# Reading a nanobody interface on the iron-only hydrogenase system regulator

The target is the iron-only hydrogenase system regulator from an Actinomycetota bacterium; the sequence may be one domain of it.

Target sequence: MTSKSHLTARALVLASGPDNPAAAEVVSKTLSQFVYELIELQRIDLGGRTIIALLIAHDPAHFEAIRLDLEKMGPETNLDIAILEIED

Starting nanobody, numbered sequentially from its first residue: QVQLQESGGGLVQAGGSLRLSCAASGSTSGINQMGWYRQAPGKLRELVAAIARSGNTAYADSVKGRFTISRDNAKNTVYLQMNSLKAEDTAVYYCNAERNIDLEQTDYWGQGTQVTVSS

Folding the sequences together gives this model.
Amino acid sequence: MTSKSHLTARALVLASGPDNPAAAEVVSKTLSQFVYELIELQRIDLGGRTIIALLIAHDPAHFEAIRLDLEKMGPETNLDIAILEIED
Amino acid sequence: QVQLQESGGGLVQAGGSLRLSCAASGSTSGINQMGWYRQAPGKLRELVAAIARSGNTAYADSVKGRFTISRDNAKNTVYLQMNSLKAEDTAVYYCNAERNIDLEQTDYWGQGTQVTVSS
Repeated sequence: MTSKSHLTARALVLASGPDNPAAAEVVSKTLSQFVYELIELQRIDLGGRTIIALLIAHDPAHFEAIRLDLEKMGPETNLDIAILEIED
Repeated sequence: QVQLQESGGGLVQAGGSLRLSCAASGSTSGINQMGWYRQAPGKLRELVAAIARSGNTAYADSVKGRFTISRDNAKNTVYLQMNSLKAEDTAVYYCNAERNIDLEQTDYWGQGTQVTVSS
């Protein structure tokens, strides 16, 4: 039986780039500012790049703040970072 | 390795208050989120409150307005102030710490502290 969680929204974080700085490090540090639940993580190394897809549960009220922080880090770190809300 | 030491549980009358504490020791770098879960007999363990290193919080609906989570990052200690306690708050309360380094997550749990609310 599942317990109720206030992290009722789900989002997919997508990050890719060369390994300097590492995408996982940037995403991990950015998300550490928020309460979230890590649901699933996939990593693929192709052609000298790392690709990460991360499924998280989060507080619905925090989506825009999470999105803005992640999108700000992309240009600063030479990474392509996106976040999408996932319904159902 | 991270060790969690809980304190502050006990017996209290309905309407009363308790304050739980949990100190983390050991390899505490990378602890980004701490929180409290609870489990009553015959029920699944459920989140009560969580707090990120930034101070950002999340609460179960059943405790909003009555419980407050806080943390002292310098001491790696989390606190749960429980006010206006009700019989349904009776449970074993577990401290949790999530260590996350570059999206590699490890969860640590305390041994649990009993909270019993009498009417």

Every structure and every outcome described here is computed by a prediction model, and none has been checked by experiment.

## N100H

The reference is the design each mutant is compared with, at first the starting nanobody. Its N100, in CDR3, hydrogen-bonds to the target's S28. What happens when this small amide becomes a histidine ring?

Result: predicted affinity falls, and the reference stays as it is. The model does not settle on a placement for H100, so its contacts cannot be read. One likely reason is size: histidine is bulkier than asparagine and may fit poorly beside S28.

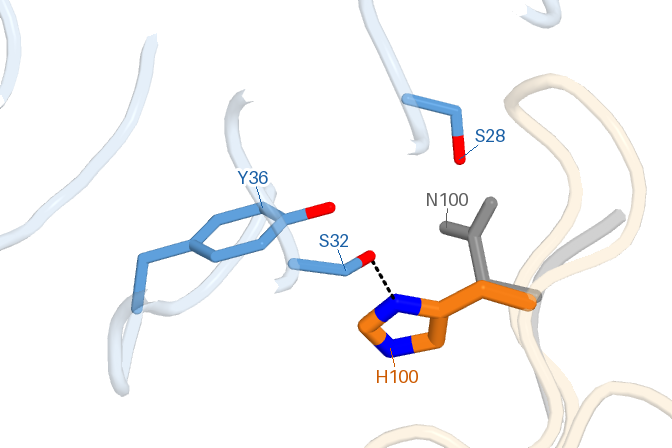
N100H in close-up, with the old side chain in gray, the new one in orange and target residues S28, S32 and Y36 in blue. Each close-up shows one of several predicted models, with close polar atoms joined by dashes; the discussion ignores those that don't recur across predictions.

## L103F

Binder residue L103, in CDR3, packs against the target's A24, V27, S28, L41, I52 and L54, a mostly greasy patch. Phenylalanine is also greasy, but larger and aromatic. Does the patch accept it?

Result: the substitution is disfavored by the calculation, and the reference is unchanged. F103 has no reliable modelled position. Perhaps the ring is simply too large for a site that leucine already fills.

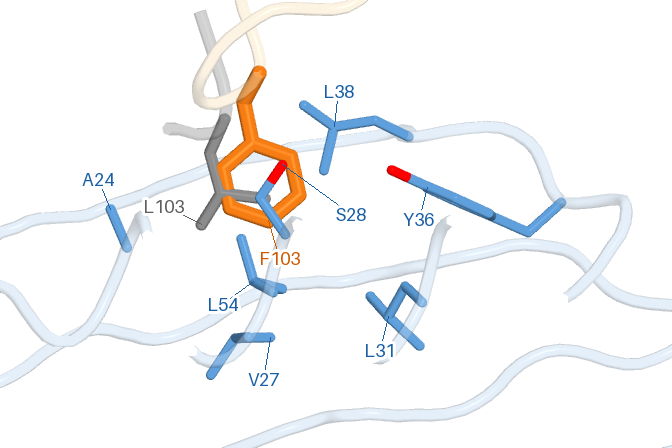
L103F in close-up, with target residues A24, V27, S28, L31, Y36, L38 and L54.

## D102H

Next door in CDR3, the binder's D102 packs on the target's A24 and E25, while its backbone hydrogen-bonds to the target's R43. Histidine replaces the acid with a ring that is neutral or partly positive. How much does the side chain matter here?

Result: the mutant is predicted to bind more weakly, so it is not carried forward. The new side chain's contacts remain uncertain. Loss of the negative charge may contribute, as may the ring's different shape.

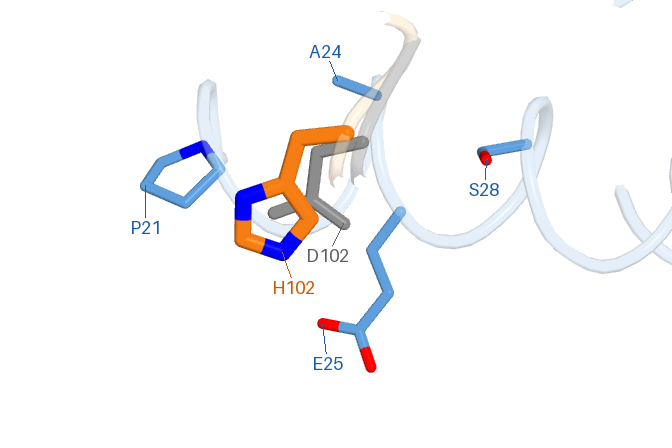
D102H in close-up, with target residues P21, A24, E25 and S28.

## R53F

In CDR2, the binder's R53 makes only marginal contact with the target's S32. Could a large aromatic side chain make more of this spot?

Result: it does not in this model. Predicted affinity falls and the reference stands. F53 cannot be placed with confidence, but a plausible reason is that a big greasy ring gains little beside a small polar serine.

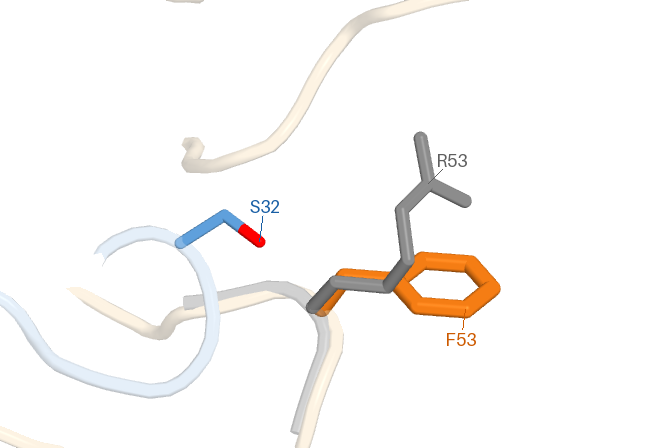
R53F in close-up, with target residue S32.

## N100D

Back at position 100 in CDR3, the reference still has the asparagine that hydrogen-bonds to the target's S28. Aspartate has nearly the same size and shape but carries a negative charge. Does that change help or hurt?

Result: N100D is favored by the calculation, and this mutant becomes the new reference. D100 keeps the hydrogen bond to S28 and adds one to the target's Y36. The binder's Q105 also gains a hydrogen bond to Y36. Aspartate probably suits this polar spot because it can bond to hydroxyl groups without adding bulk.

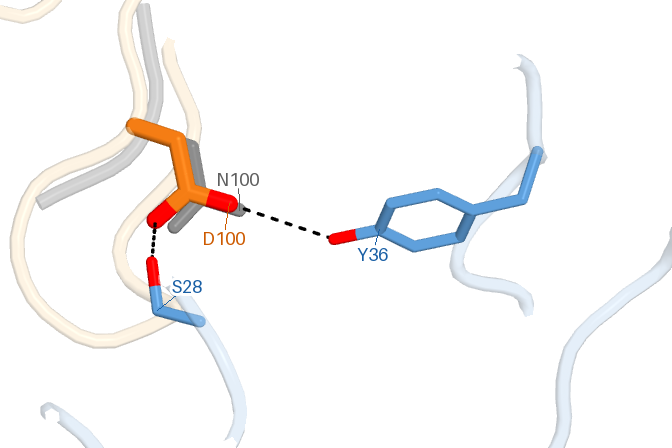
N100D in close-up, with target residues S28 and Y36.

## D107I

The binder's D107 lies late in CDR3 and has no steady contact with the target. What follows if this charged residue becomes greasy isoleucine?

Result: the mutant is predicted to bind more weakly, and the N100D design remains the reference. I107 makes no steady contact either. Elsewhere, the binder's E98 gains a salt bridge with the target's K4, yet the prediction still worsens. The contacts do not explain why.

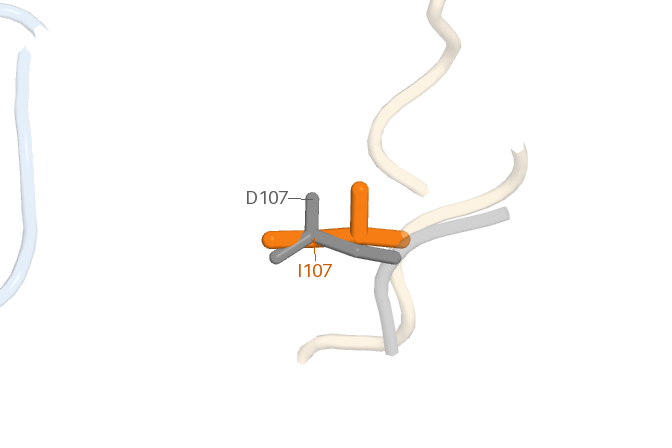
D107I in close-up, with no target residue close enough to be drawn.

## S29F

S29 is in CDR1 and, like D107, has no steady contact with the target. Can a large aromatic side chain reach out and create one?

Result: predicted affinity is essentially unchanged, so the substitution is not adopted. F29 finds no steady target contact. That fits a position outside the modelled interface, where added bulk has nothing to press against.

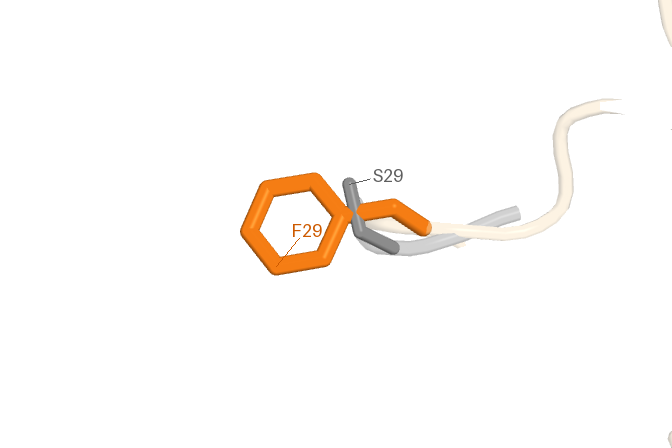
S29F in close-up, with no target residue close enough to be drawn.

## T57S

The binder's T57, in CDR2, sits at the fringe of the target's V35 and H62, with only slight contact to each. Serine keeps the hydroxyl and drops a methyl group. Is that methyl group worth anything?

Result: the calculation sees little difference, and the reference is kept. S57 has the same slight contacts with V35 and H62. A small trim at a lightly used position would be expected to matter little.

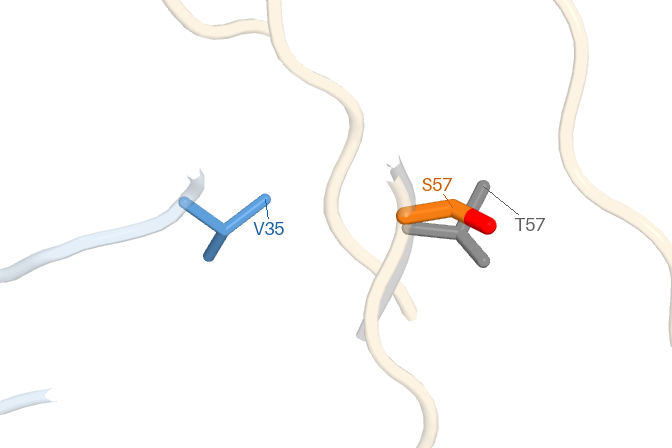
T57S in close-up, with target residue V35.

## S54N

In CDR2, the binder's S54 packs on the target's Q33 and hydrogen-bonds to that residue's backbone. Asparagine is longer and offers an amide. Does the extra reach pay?

Result: predicted affinity falls, and the reference is retained. N54 keeps both of the serine's contacts and even adds a hydrogen bond to the Q33 side chain. But the binder's neighboring N56 no longer packs on the target's F34 or hydrogen-bonds to the backbone of V35; it bonds to the backbone of Q33 instead. The local gain may cost more than it returns.

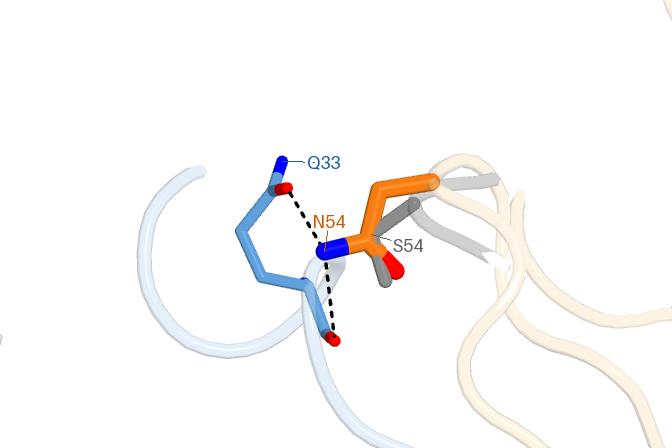
S54N in close-up, with target residue Q33.

## Q33Y

The binder's own Q33, in CDR1, packs on the target's V35 and hydrogen-bonds to the backbone of Y36. Tyrosine is larger and aromatic, though it keeps a polar tip. Is it a fair replacement?

Result: it is strongly disfavored by the calculation, and the reference does not change. Y33 has no trustworthy placement. Losing glutamine's amide, which both packs and bonds here, is one possible reason.

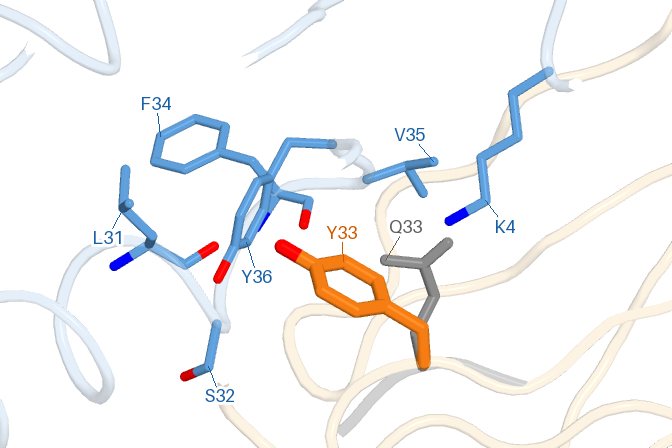
Q33Y in close-up, laid onto the earlier design's pose, with target residues K4, L31, S32, F34, V35 and Y36.

## N32T + Q33D

Two neighbors in CDR1 now change together. The binder's N32 packs on the target's S32; the binder's Q33 has the contacts with V35 and Y36 just described. Can a shorter, charged residue at 33 work alongside threonine at 32?

Result: the pair is predicted to bind more weakly, so neither substitution is kept. T32 still packs on S32. D33 forms a salt bridge with the target's K4 but gives up the contacts with V35 and Y36. That exchange may be unfavorable, though the two substitutions are not tested apart.

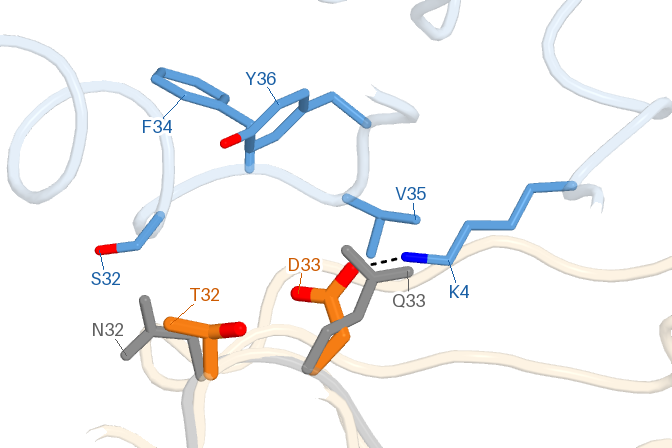
N32T + Q33D in close-up, with target residues K4, S32, F34, V35 and Y36.

## S54K + L103H

This mutant changes two loops. In CDR2, the binder's S54 packs on the target's Q33 and bonds to its backbone; in CDR3, L103 fills the patch formed by A24, V27, S28, L41 and L54. What if the first becomes a long positive chain and the second a polar ring?

Result: predicted affinity drops sharply, and the reference is untouched. Neither new side chain is placed reliably. Putting a polar ring against a greasy patch is a likely problem, but the pair does not show how much each substitution contributes.

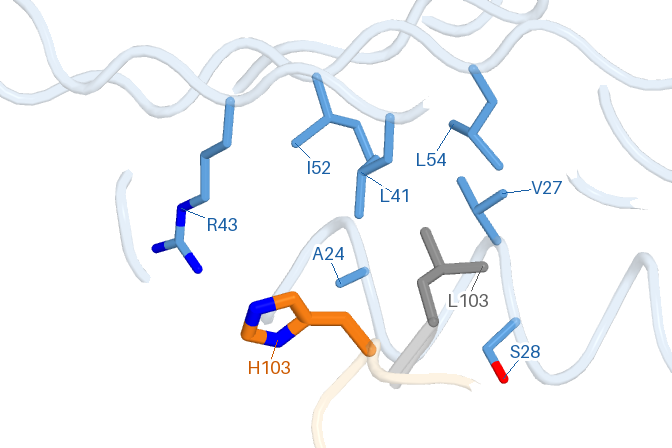
L103H from this mutant in close-up, laid onto the earlier design's pose, with target residues A24, V27, S28, L41, R43, I52 and L54.

## E98I

The binder's E98 opens CDR3 and has no steady contact with the target in the reference. Isoleucine swaps its negative charge for a greasy branched chain. Would you expect any effect?

Result: the mutant is predicted to bind more tightly and becomes the new reference, now carrying N100D and E98I. I98 has no steady target contact either, so the contacts do not account for the gain.

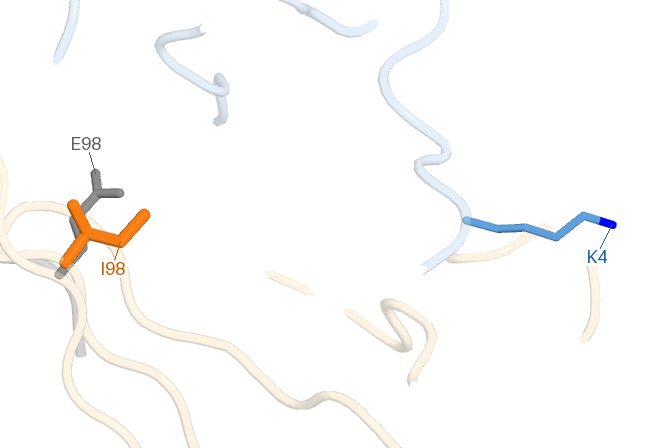
E98I in close-up, with target residue K4.

## A52T + S54H

Both substitutions are in CDR2. The binder's A52 packs on the target's F34, while S54 packs on Q33 and hydrogen-bonds to its backbone. Do two larger side chains grip this region better?

Result: the combination is disfavored by the calculation, and the reference holds. T52 touches more of the target, packing on Q33, F34 and V35, and H54 packs on S32 and Q33. However, the serine's hydrogen bond disappears. The binder's N56 gains one to the backbone of Q33, and backbone pairing shifts from binder R45 with target S3 to binder L47 with target K4. Losing the serine's bond may hurt, but the paired test cannot settle it.

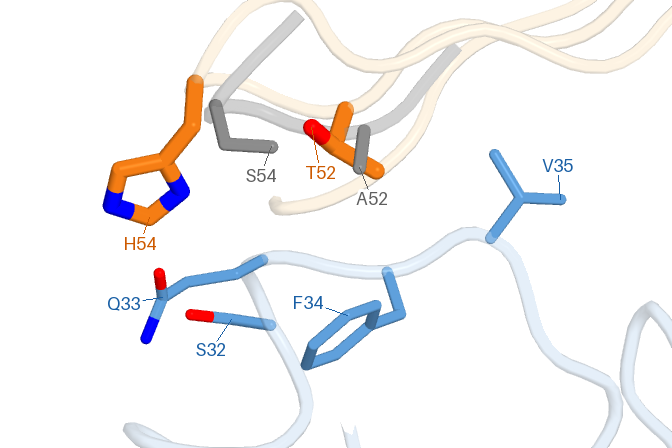
A52T + S54H in close-up, with target residues S32, Q33, F34 and V35.

## R53A + D102E

The binder's R53 in CDR2 grazes the target's S32, and its D102 in CDR3 packs on A24 and E25. One side chain is cut short; the other grows slightly and keeps its charge. Does either change register?

Result: together they leave predicted affinity about where it was, and the reference is not replaced. A53 still only grazes S32. E102 still packs on A24 and E25, although its negative charge lies close to that of E25. Keeping the acid may help explain the tolerance, though opposing effects could also cancel.

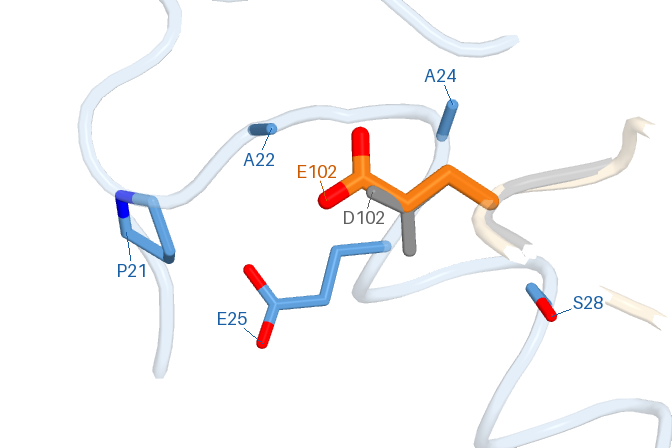
D102E from this mutant in close-up, with target residues P21, A22, A24, E25 and S28.

## N32R + A50L

The binder's N32, in CDR1, packs on the target's S32, and its A50, in CDR2, packs on V35. Arginine brings length and positive charge; leucine brings greasy bulk. Can the interface use both?

Result: predicted affinity rises, and both substitutions enter the reference. R32 packs on S32 and Y36 and hydrogen-bonds to both the backbone and side chain of Y36. L50 packs on the target's L7 and V35. In exchange, the binder's A58 loses its packing on V35 and D100 loses its bond to Y36. The wider contact probably outweighs those losses, but credit belongs to the pair.

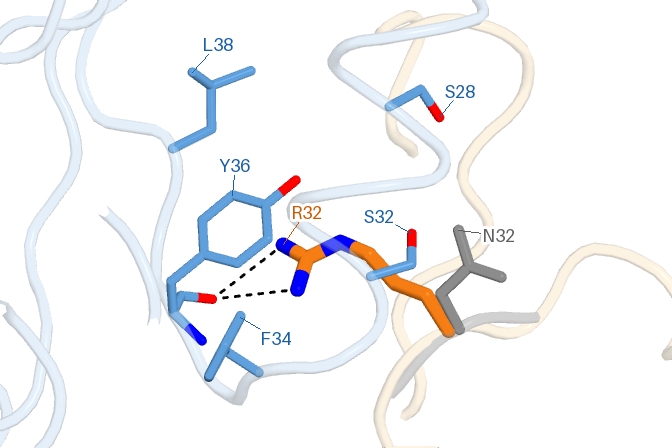
N32R from this mutant in close-up, with target residues S28, S32, F34, Y36 and L38.

## Q33V

Position 33 in CDR1 still holds the glutamine that packs on the target's V35 and bonds to the backbone of Y36. Valine is greasy, like V35 itself. Is packing alone enough?

Result: the mutant is predicted to bind far more weakly, and the reference remains. V33 lacks a dependable modelled position. Its side chain cannot form hydrogen bonds, so losing the link to Y36 is a reasonable explanation.

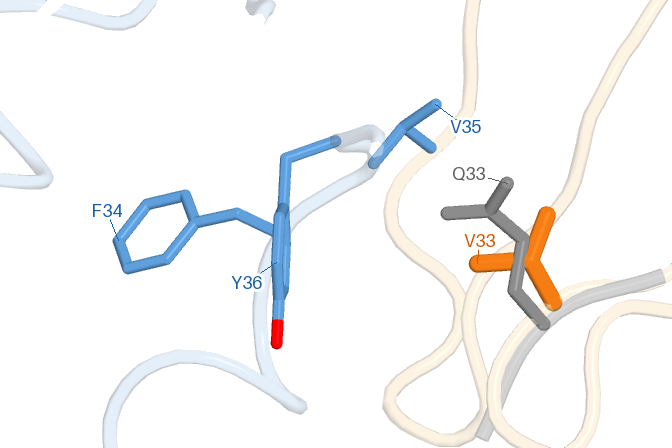
Q33V in close-up, with target residues F34, V35 and Y36.

## The best design

The overall best carries N32R, A50L, E98I and N100D. Its predicted affinity is far higher than that of the starting nanobody, and its modelled interface is confident.

Final sequence: QVQLQESGGGLVQAGGSLRLSCAASGSTSGIRQMGWYRQAPGKLRELVALIARSGNTAYADSVKGRFTISRDNAKNTVYLQMNSLKAEDTAVYYCNAIRDIDLEQTDYWGQGTQVTVSS

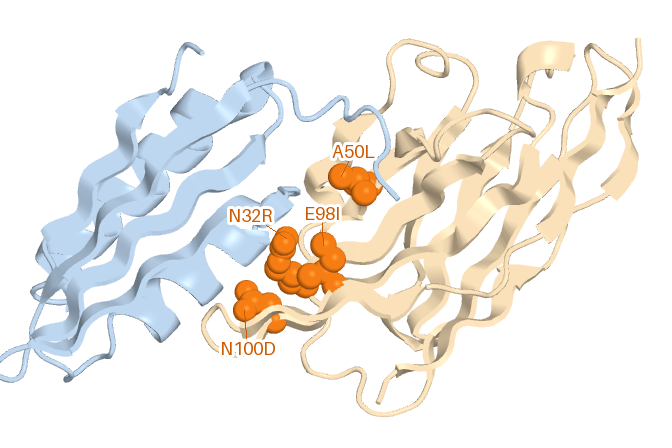
The whole final complex, with the target in pale blue, the binder in pale orange and the side chains that differ from the start as orange spheres.

## What this target wants from a binder

The predictions favor a leucine at binder position 103, set into the greasy patch of A24, V27, S28, L41, I52 and L54. Phenylalanine is disfavored there, and histidine appears only in a strongly disfavored pair.

They also favor glutamine at 33, which combines packing on V35 with a hydrogen bond to the backbone of Y36. Tyrosine and valine fare much worse, and aspartate does poorly alongside N32T.

Near the target's S28, position 100 favors a compact acid over asparagine, while histidine does worse. At 102 an acid looks preferable: histidine is disfavored, whereas glutamate is tolerated together with R53A.

Arginine at 32 and leucine at 50 are favored as a pair, reaching Y36 in one case and L7 and V35 in the other. Small, polar serine suits 54: asparagine lowers the prediction on its own, and lysine and histidine appear only in mutants that fall.

Away from direct contact, isoleucine at 98 helps and isoleucine at 107 hurts, both for reasons the contacts do not show. Positions 29 and 57 tolerate the single changes tried. At 53, avoid phenylalanine; alanine is tolerated in its pair.

The broad lesson is to match greasy with greasy, keep the polar links to Y36 and Q33, and distrust extra bulk or a new contact until its cost elsewhere is clear.